Client: The target is AP-4-A phosphorylase from an unclassified Candidatus Cloacimonadota, possibly just one domain of it, and the binder is a nanobody.

Target sequence: MNCPFCQIPEDKIIGENQHFFAIWDIHPISQGHCLIISKRHVEDFFALTPEEASSLHELAQETRELLAAKYQPKGFNLLMNCGASAGQSVFHFHLHIMPSYGGVMSGLKNIGRSLMQKFSGAL

Starting nanobody: QVQLQESGGGLVQAGGSLRLSCAASGSVSSFAFWTWYRQAPGKQREWVATMLNKRKAAYASSVEGRFTLSRDNAKNTVYLQMNSLKPEDTAVYYCNLKNNGVDYWGQGTQVTVSS

Structure prediction before any mutation:
Amino acid sequence: MNCPFCQIPEDKIIGENQHFFAIWDIHPISQGHCLIISKRHVEDFFALTPEEASSLHELAQETRELLAAKYQPKGFNLLMNCGASAGQSVFHFHLHIMPSYGGVMSGLKNIGRSLMQKFSGAL
Amino acid sequence: QVQLQESGGGLVQAGGSLRLSCAASGSVSSFAFWTWYRQAPGKQREWVATMLNKRKAAYASSVEGRFTLSRDNAKNTVYLQMNSLKPEDTAVYYCNLKNNGVDYWGQGTQVTVSS
């Protein structure tokens, strides 16, 4: 009933298709960090239908194009936390898209530090 | 099928203003993405602005504060208001519409800014 992703104001949406919408993350770990969120209230990636999985990929491509054009990142990390033990704290599907800008700072070591800081309250 | 018609380009002195329009004919999804690009002679195409929702747009840093993108859904049209124009803004401006996963492109409109 009190799901934070079930009623997102229209003016927060930065992209949308039939099954998903995108918003900026309110606590970004990198410039341009955004979320792609399912319109249907389902728990995680494994609850998506094949049609929804295709729709997710389409919006992620459009979102990546926007982020690439605006911020010129060197790459992206995509993260879906599935289950509380994996750091999921909102049980409504969302995909993190996190632009990466560091040549020597790229890789799991840098993102791991940022994720610990972002999700430490949920653990 | 969607067809795009750009208009509003021309010759203007530095410091001047132009307003570009891009009107779509045909069936346009409410989820369509509207983007302006530009290409100067001998250069790669450069992203200018993307309409994010009814009221907000994202801009390239080179034009932010000077250009404003807006849309009129009733007319299936977007407008690029270009103020404080500089010679480096000289380019062919292209409207792009991504509608149901398909890219549509206008033919482009020339903007020339003299010093």

Where is the site?

Consultant: It takes in the target's helical stretch Glu10 to Lys12, the loop and strand residues from Ile13 to Gln18, nearby Lys39, and a helix face bearing Glu62, Glu65, Leu66, Ala69 and Lys70. Numbering is sequential along each chain, with no antibody scheme. All structures and outcomes here are computed, and none has experimental support.

Client: Each candidate alters the incumbent, the best design so far. Does Phe31→Leu/Phe33→Tyr undermine what the starting nanobody does well?

Consultant: Yes, predicted binding is far worse. In CDR1, Phe31 lies against the target's Glu16, Asn17 and Gln18, and Phe33 against Gly15 and Glu62. The candidate has no reliable pose. Losing one ring or adding a hydroxyl to the other could be responsible.

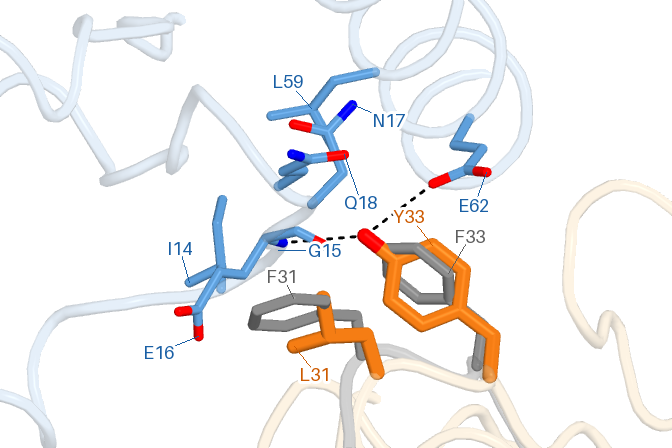
Phe31→Leu/Phe33→Tyr near target Ile14 to Gln18 and Glu62, with old side chains gray, new ones orange and target residues blue. Only one of the repeated predictions is pictured each time, with dashes for its possible hydrogen bonds; a bond that most other predictions lack is treated as absent in the text.

Client: Where does Phe31→Tyr/Lys56→Leu land relative to the incumbent?

Consultant: Far below it in the predictions. Phe31 gains a hydroxyl, while Lys56 in CDR2, which only grazes the target's Asp11, becomes hydrophobic. No dependable binding arrangement emerges, and this pair alone cannot tell us which change matters.

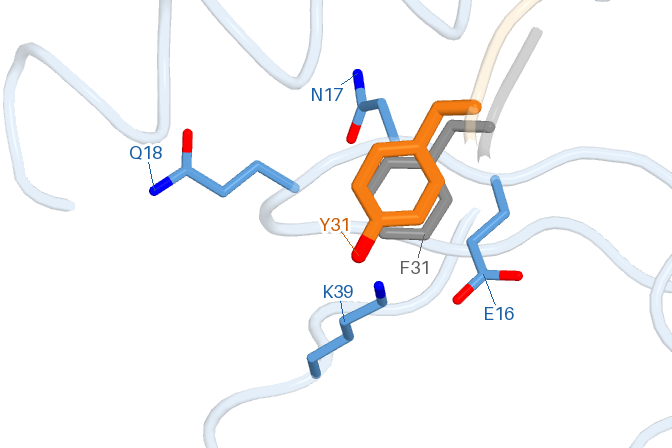
Phe31→Tyr with target Glu16, Asn17, Gln18 and Lys39.

Client: Does Tyr59→Val retain, exceed or fall short of the incumbent's binding?

Consultant: It is predicted to fall far short, with no trustworthy pose. Tyr59 in CDR2 hydrogen-bonds to the target's Lys70 through its own backbone. Valine has the same backbone atoms, so that contact doesn't explain the loss; the ring may help hold this segment in place.

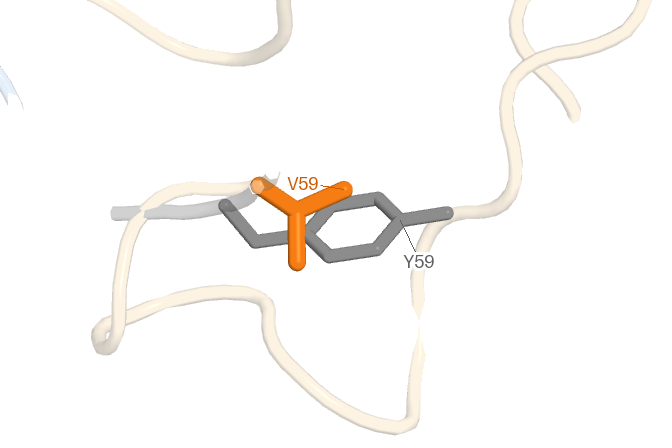
Tyr59→Val, with no target residue close enough to be drawn.

Client: With Asn53→Leu, would the binder hold the target more firmly?

Consultant: No, far less firmly, according to the modelling. Asn53 in CDR2 hydrogen-bonds to the backbone of the target's Ile13. Leucine is similar in size but has no polar group to make that bond, which may be why the placement becomes uncertain.

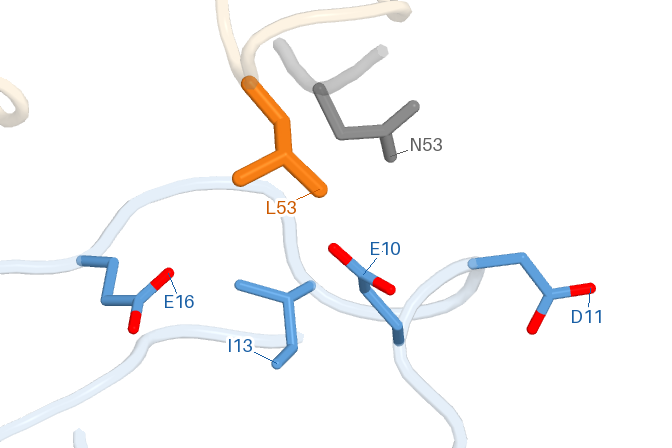
Asn53→Leu with target Glu10, Asp11, Ile13 and Glu16.

Client: What's the verdict on Asn53→Val?

Consultant: Unfavourable, with much weaker predicted binding and again no settled pose. Valine's side chain cannot bond to the Ile13 backbone either. Two differently shaped hydrophobic residues faring alike suggests that the amide is what counts.

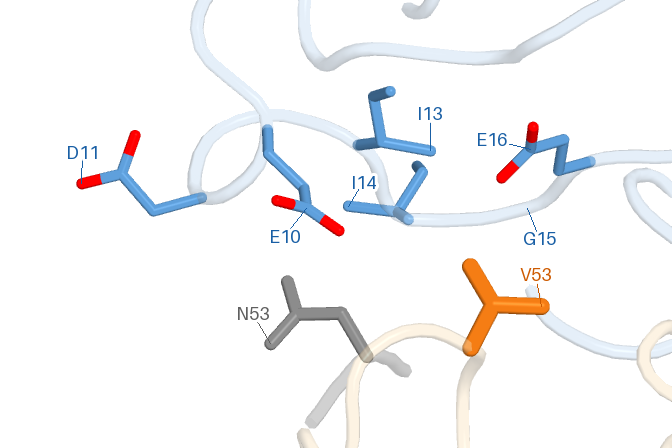
Asn53→Val with target Glu10, Asp11 and Ile13 to Glu16.

Client: Does Tyr59→Leu make this a weaker binder?

Consultant: Yes, it is predicted to be weaker, though the drop is milder than with valine. The pose is too uncertain to tell whether the backbone bond to Lys70 survives. Hydrophobic bulk alone apparently doesn't replace this tyrosine.

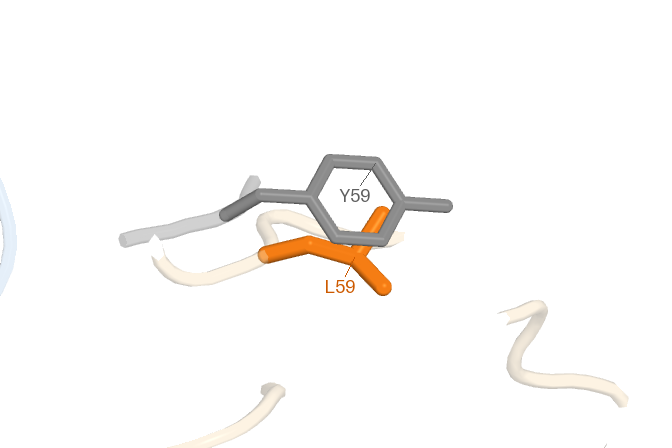
Tyr59→Leu, with no target residue near enough to appear.

Client: Does Asn53→Leu/Tyr59→Trp undercut the incumbent's strengths?

Consultant: Yes, severely, in the predictions. Neither the Ile13 bond nor the Lys70 bond can be followed, since the binder finds no reliable position. Leu53 does comparable damage alone, so we learn little about tryptophan at 59.

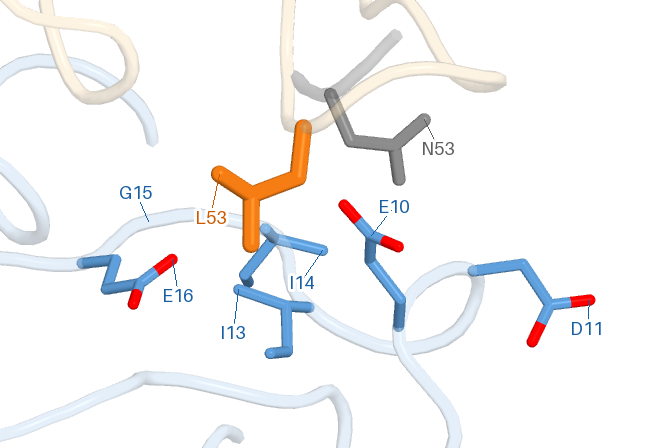
Asn53→Leu, laid onto the earlier design's pose, with target Glu10, Asp11 and Ile13 to Glu16.

Client: Where does Lys98→Tyr stand against the incumbent?

Consultant: Its predicted binding is far below. Lys98 in CDR3 rests against the target's Glu62 and forms a salt bridge with Glu65. Tyrosine offers those acidic residues no positive charge, a likely reason that no convincing pose remains.

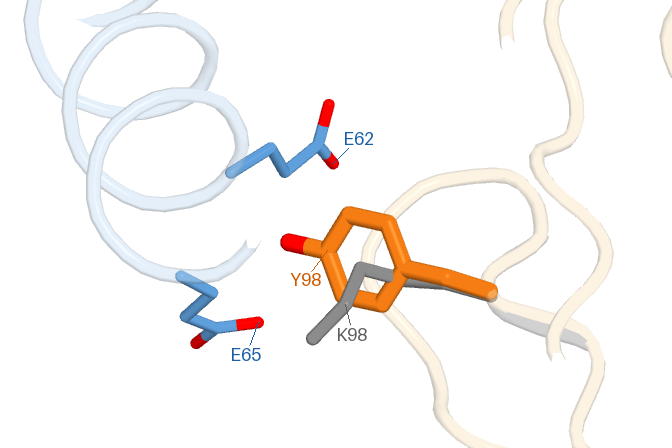
Lys98→Tyr, laid onto the earlier design's pose, with target Glu62 and Glu65.

Client: Does Phe31→Tyr by itself match, exceed or trail the incumbent?

Consultant: It exceeds it in predicted binding and becomes the new incumbent. The ring still lies against Glu16, Asn17 and Gln18, and the residue now also hydrogen-bonds to the target's Lys39, presumably through the added hydroxyl. This points to Lys56→Leu as the trouble in the earlier pairing.

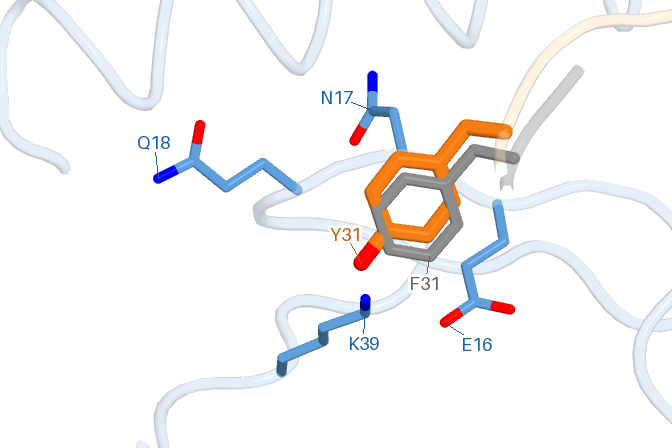
Phe31→Tyr beside target Glu16 to Gln18 and Lys39.

Client: Would Tyr31→Phe/Asn100→Arg give a firmer hold?

Consultant: No, the modelled hold is far weaker, with no dependable pose. Reverting position 31 removes the hydroxyl that can reach Lys39. The starting design docks with Phe31, however, so Arg100 probably contributes too. Asn100 in CDR3 has no steady target contact, so the contacts don't say why.

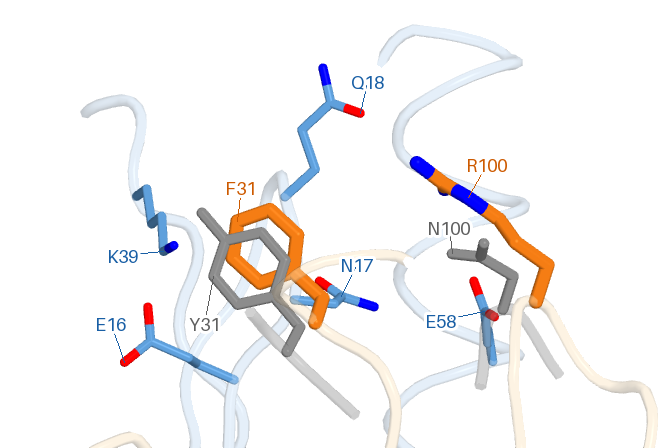
Tyr31→Phe/Asn100→Arg with target Glu16 to Gln18, Lys39 and Glu58.

Client: What's the verdict on Lys56→Asn/Asn99→Gln?

Consultant: Favourable: predicted binding improves, and both changes carry forward. In the Tyr31 design, Lys56 hydrogen-bonds to the backbone of the target's Asp11, and Asn56 keeps that bond. Position 99 in CDR3 has no steady contact before or after. The gains lie next door: the binder's Asn53 now packs against Asp11 and bonds to its backbone, while its Arg55 forms a salt bridge with Asp11. CDR2 may be settling more closely, but neither change can be credited alone.

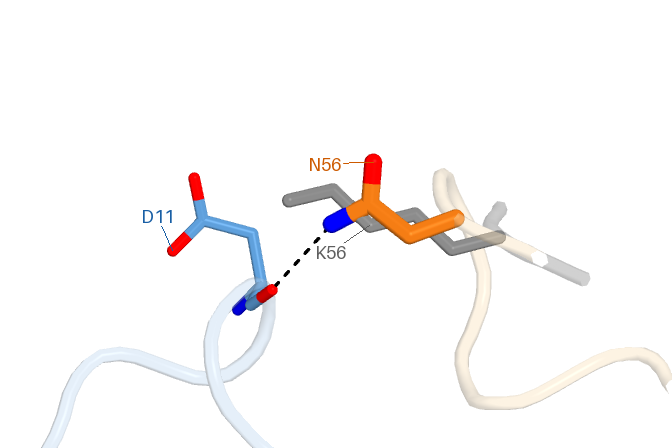
Lys56→Asn with target Asp11.

Client: Could you tell me whether Phe33→Arg weakens the binder?

Consultant: It is predicted to strengthen it, and this candidate takes over as incumbent. Phe33 packs against Gly15 and Glu62, whereas Arg33 hydrogen-bonds to the backbone of the target's Ile14. A long side chain tipped with hydrogen-bond donors plausibly suits an accessible backbone carbonyl. The gain comes despite the loss of a salt bridge that the binder's Lys98 makes with Glu62 in the preceding incumbent.

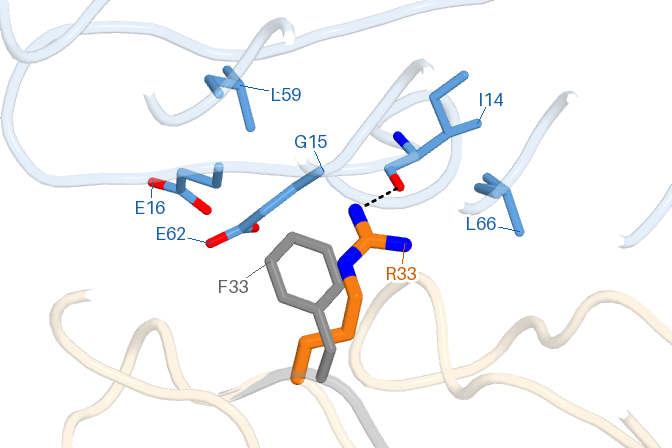
Phe33→Arg with target Ile14, Gly15, Glu16, Leu59, Glu62 and Leu66.

Client: Does Leu52→Asp undermine what the incumbent does well?

Consultant: Yes, predicted binding drops sharply, leaving no credible pose. Leu52 in CDR2 nestles against the target's Ile14 and Leu66, a hydrophobic patch in a largely polar site. Aspartate would bring a charge there, and burying an unpaired charge is usually costly.

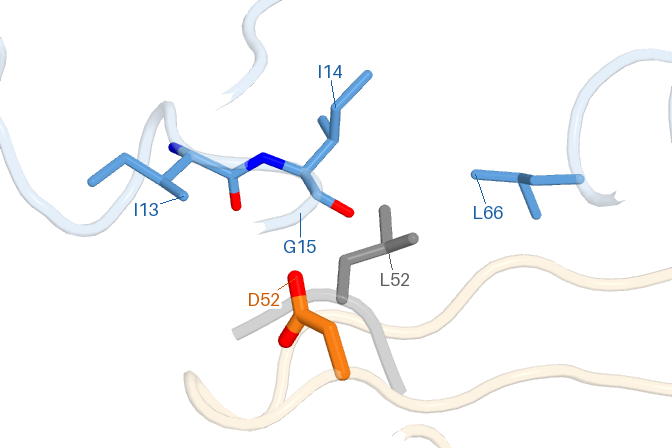
Leu52→Asp with target Ile13, Ile14, Gly15 and Leu66.

Client: Where does Thr50→Tyr land?

Consultant: Far below the incumbent, as predicted. Thr50 in CDR2 touches the target's Leu66, and so does Tyr50, so the contacts don't account for the drop. One possibility is that the large ring crowds a space suited to a small residue.

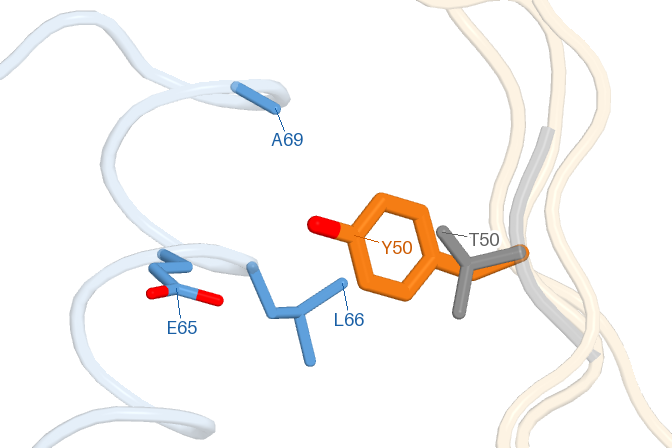
Thr50→Tyr with target Glu65, Leu66 and Ala69.

Client: Does Leu52→Asn/Tyr59→Val retain, exceed or fall short of the incumbent's binding?

Consultant: It falls far short in the modelling, although it does have a pose. Asn52 still touches Ile14 and adds bonds to the Ile13 and Ile14 backbone, but leaves Leu66. Val59 only brushes Lys70, without the backbone bond.

Elsewhere, the binder's Arg33 trades its Ile14 bond for a salt bridge with Glu65, Asn56 gains a bond to the Ile13 backbone, and Asn53 loses its hold on Asp11. New polar contacts apparently don't make up for those lost. Val59 is also harmful alone in the starting design, so the blame can't rest simply on Asn52.

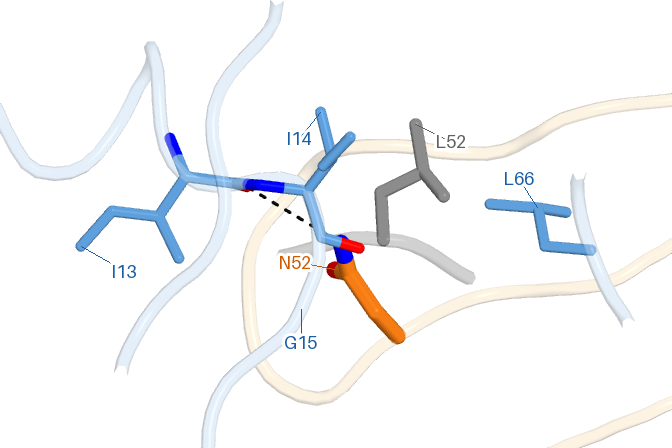
Leu52→Asn with target Ile13 to Gly15 and Leu66.

Client: With Lys98→Arg, would the grip be firmer?

Consultant: No, it is expected to be about as firm as before, and the incumbent keeps Lys98. Arginine preserves the salt bridge with Glu65 and adds packing against Glu62, without clear benefit. Set beside the tyrosine result, this suggests that positive charge matters more here than exact shape.

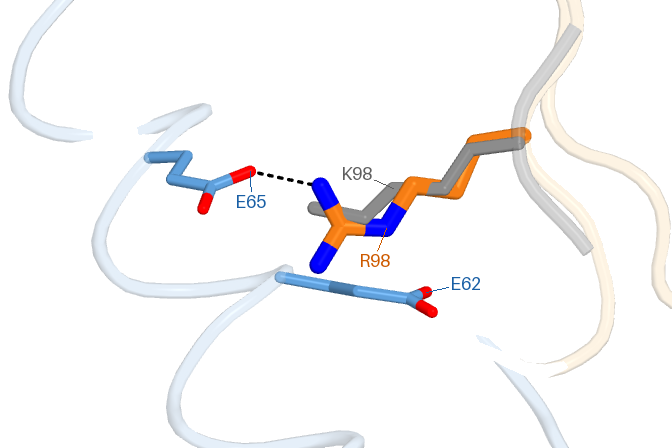
Lys98→Arg with target Glu62 and Glu65.

Client: And the verdict on Leu52→His/Asn56→Glu?

Consultant: Unfavourable, with far weaker predicted binding and no reliable pose. Histidine puts a polar ring where leucine meets Ile14 and Leu66. Glutamate replaces the amide at the position that bonds to Asp11's backbone, and brings negative charge near that acidic residue. Either could be responsible.

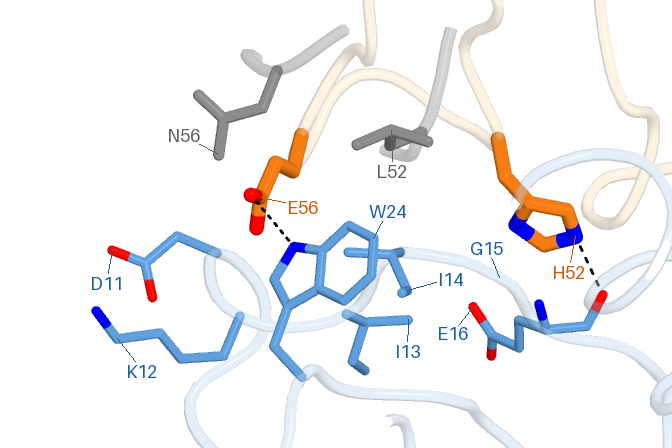
Leu52→His/Asn56→Glu with target Asp11 to Glu16 and Trp24.

Client: Which design comes out best overall?

Consultant: The one carrying Phe31→Tyr/Phe33→Arg/Lys56→Asn/Asn99→Gln. Its predicted binding is far better than the starting nanobody's, and its interface is modelled with confidence.

Final nanobody: QVQLQESGGGLVQAGGSLRLSCAASGSVSSYARWTWYRQAPGKQREWVATMLNKRNAAYASSVEGRFTLSRDNAKNTVYLQMNSLKPEDTAVYYCNLKQNGVDYWGQGTQVTVSS

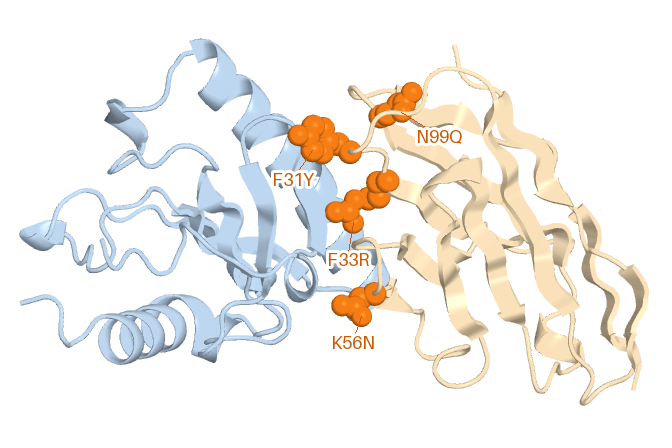
The whole final complex, with the target pale blue, the binder pale orange and side chains that differ from the start as orange spheres.

Client: So what does this target want from a binder?

Consultant: The predictions favor hydrogen bonds to its backbone between Asp11 and Ile14, next to compact hydrophobic packing. On the binder, Arg33 bonds to Ile14, Asn53 to Asp11 and Ile13, and Asn56 to Asp11. Leu52 covers Ile14 and Leu66, with the small Thr50 also against Leu66. Tyr31 supplies both a ring for Glu16 to Gln18 and a hydroxyl for Lys39.

Position 98 does best with a positive charge, lysine or arginine, facing Glu65, and position 59 with its tyrosine, whose backbone bonds to Lys70. Three other binder residues contribute, though no candidate varies them: Trp47 packs against Ala69 and Lys70, Lys54 pairs with Glu10, and Glu64 pairs with Lys70.

The predictions argue against hydrophobic side chains at 53, aliphatic ones at 59, tyrosine at 50 or 98, and aspartate at 52. With less certainty, because they appear only in pairs, they also disfavor other polar residues at 52, leucine or glutamate at 56, and arginine at 100.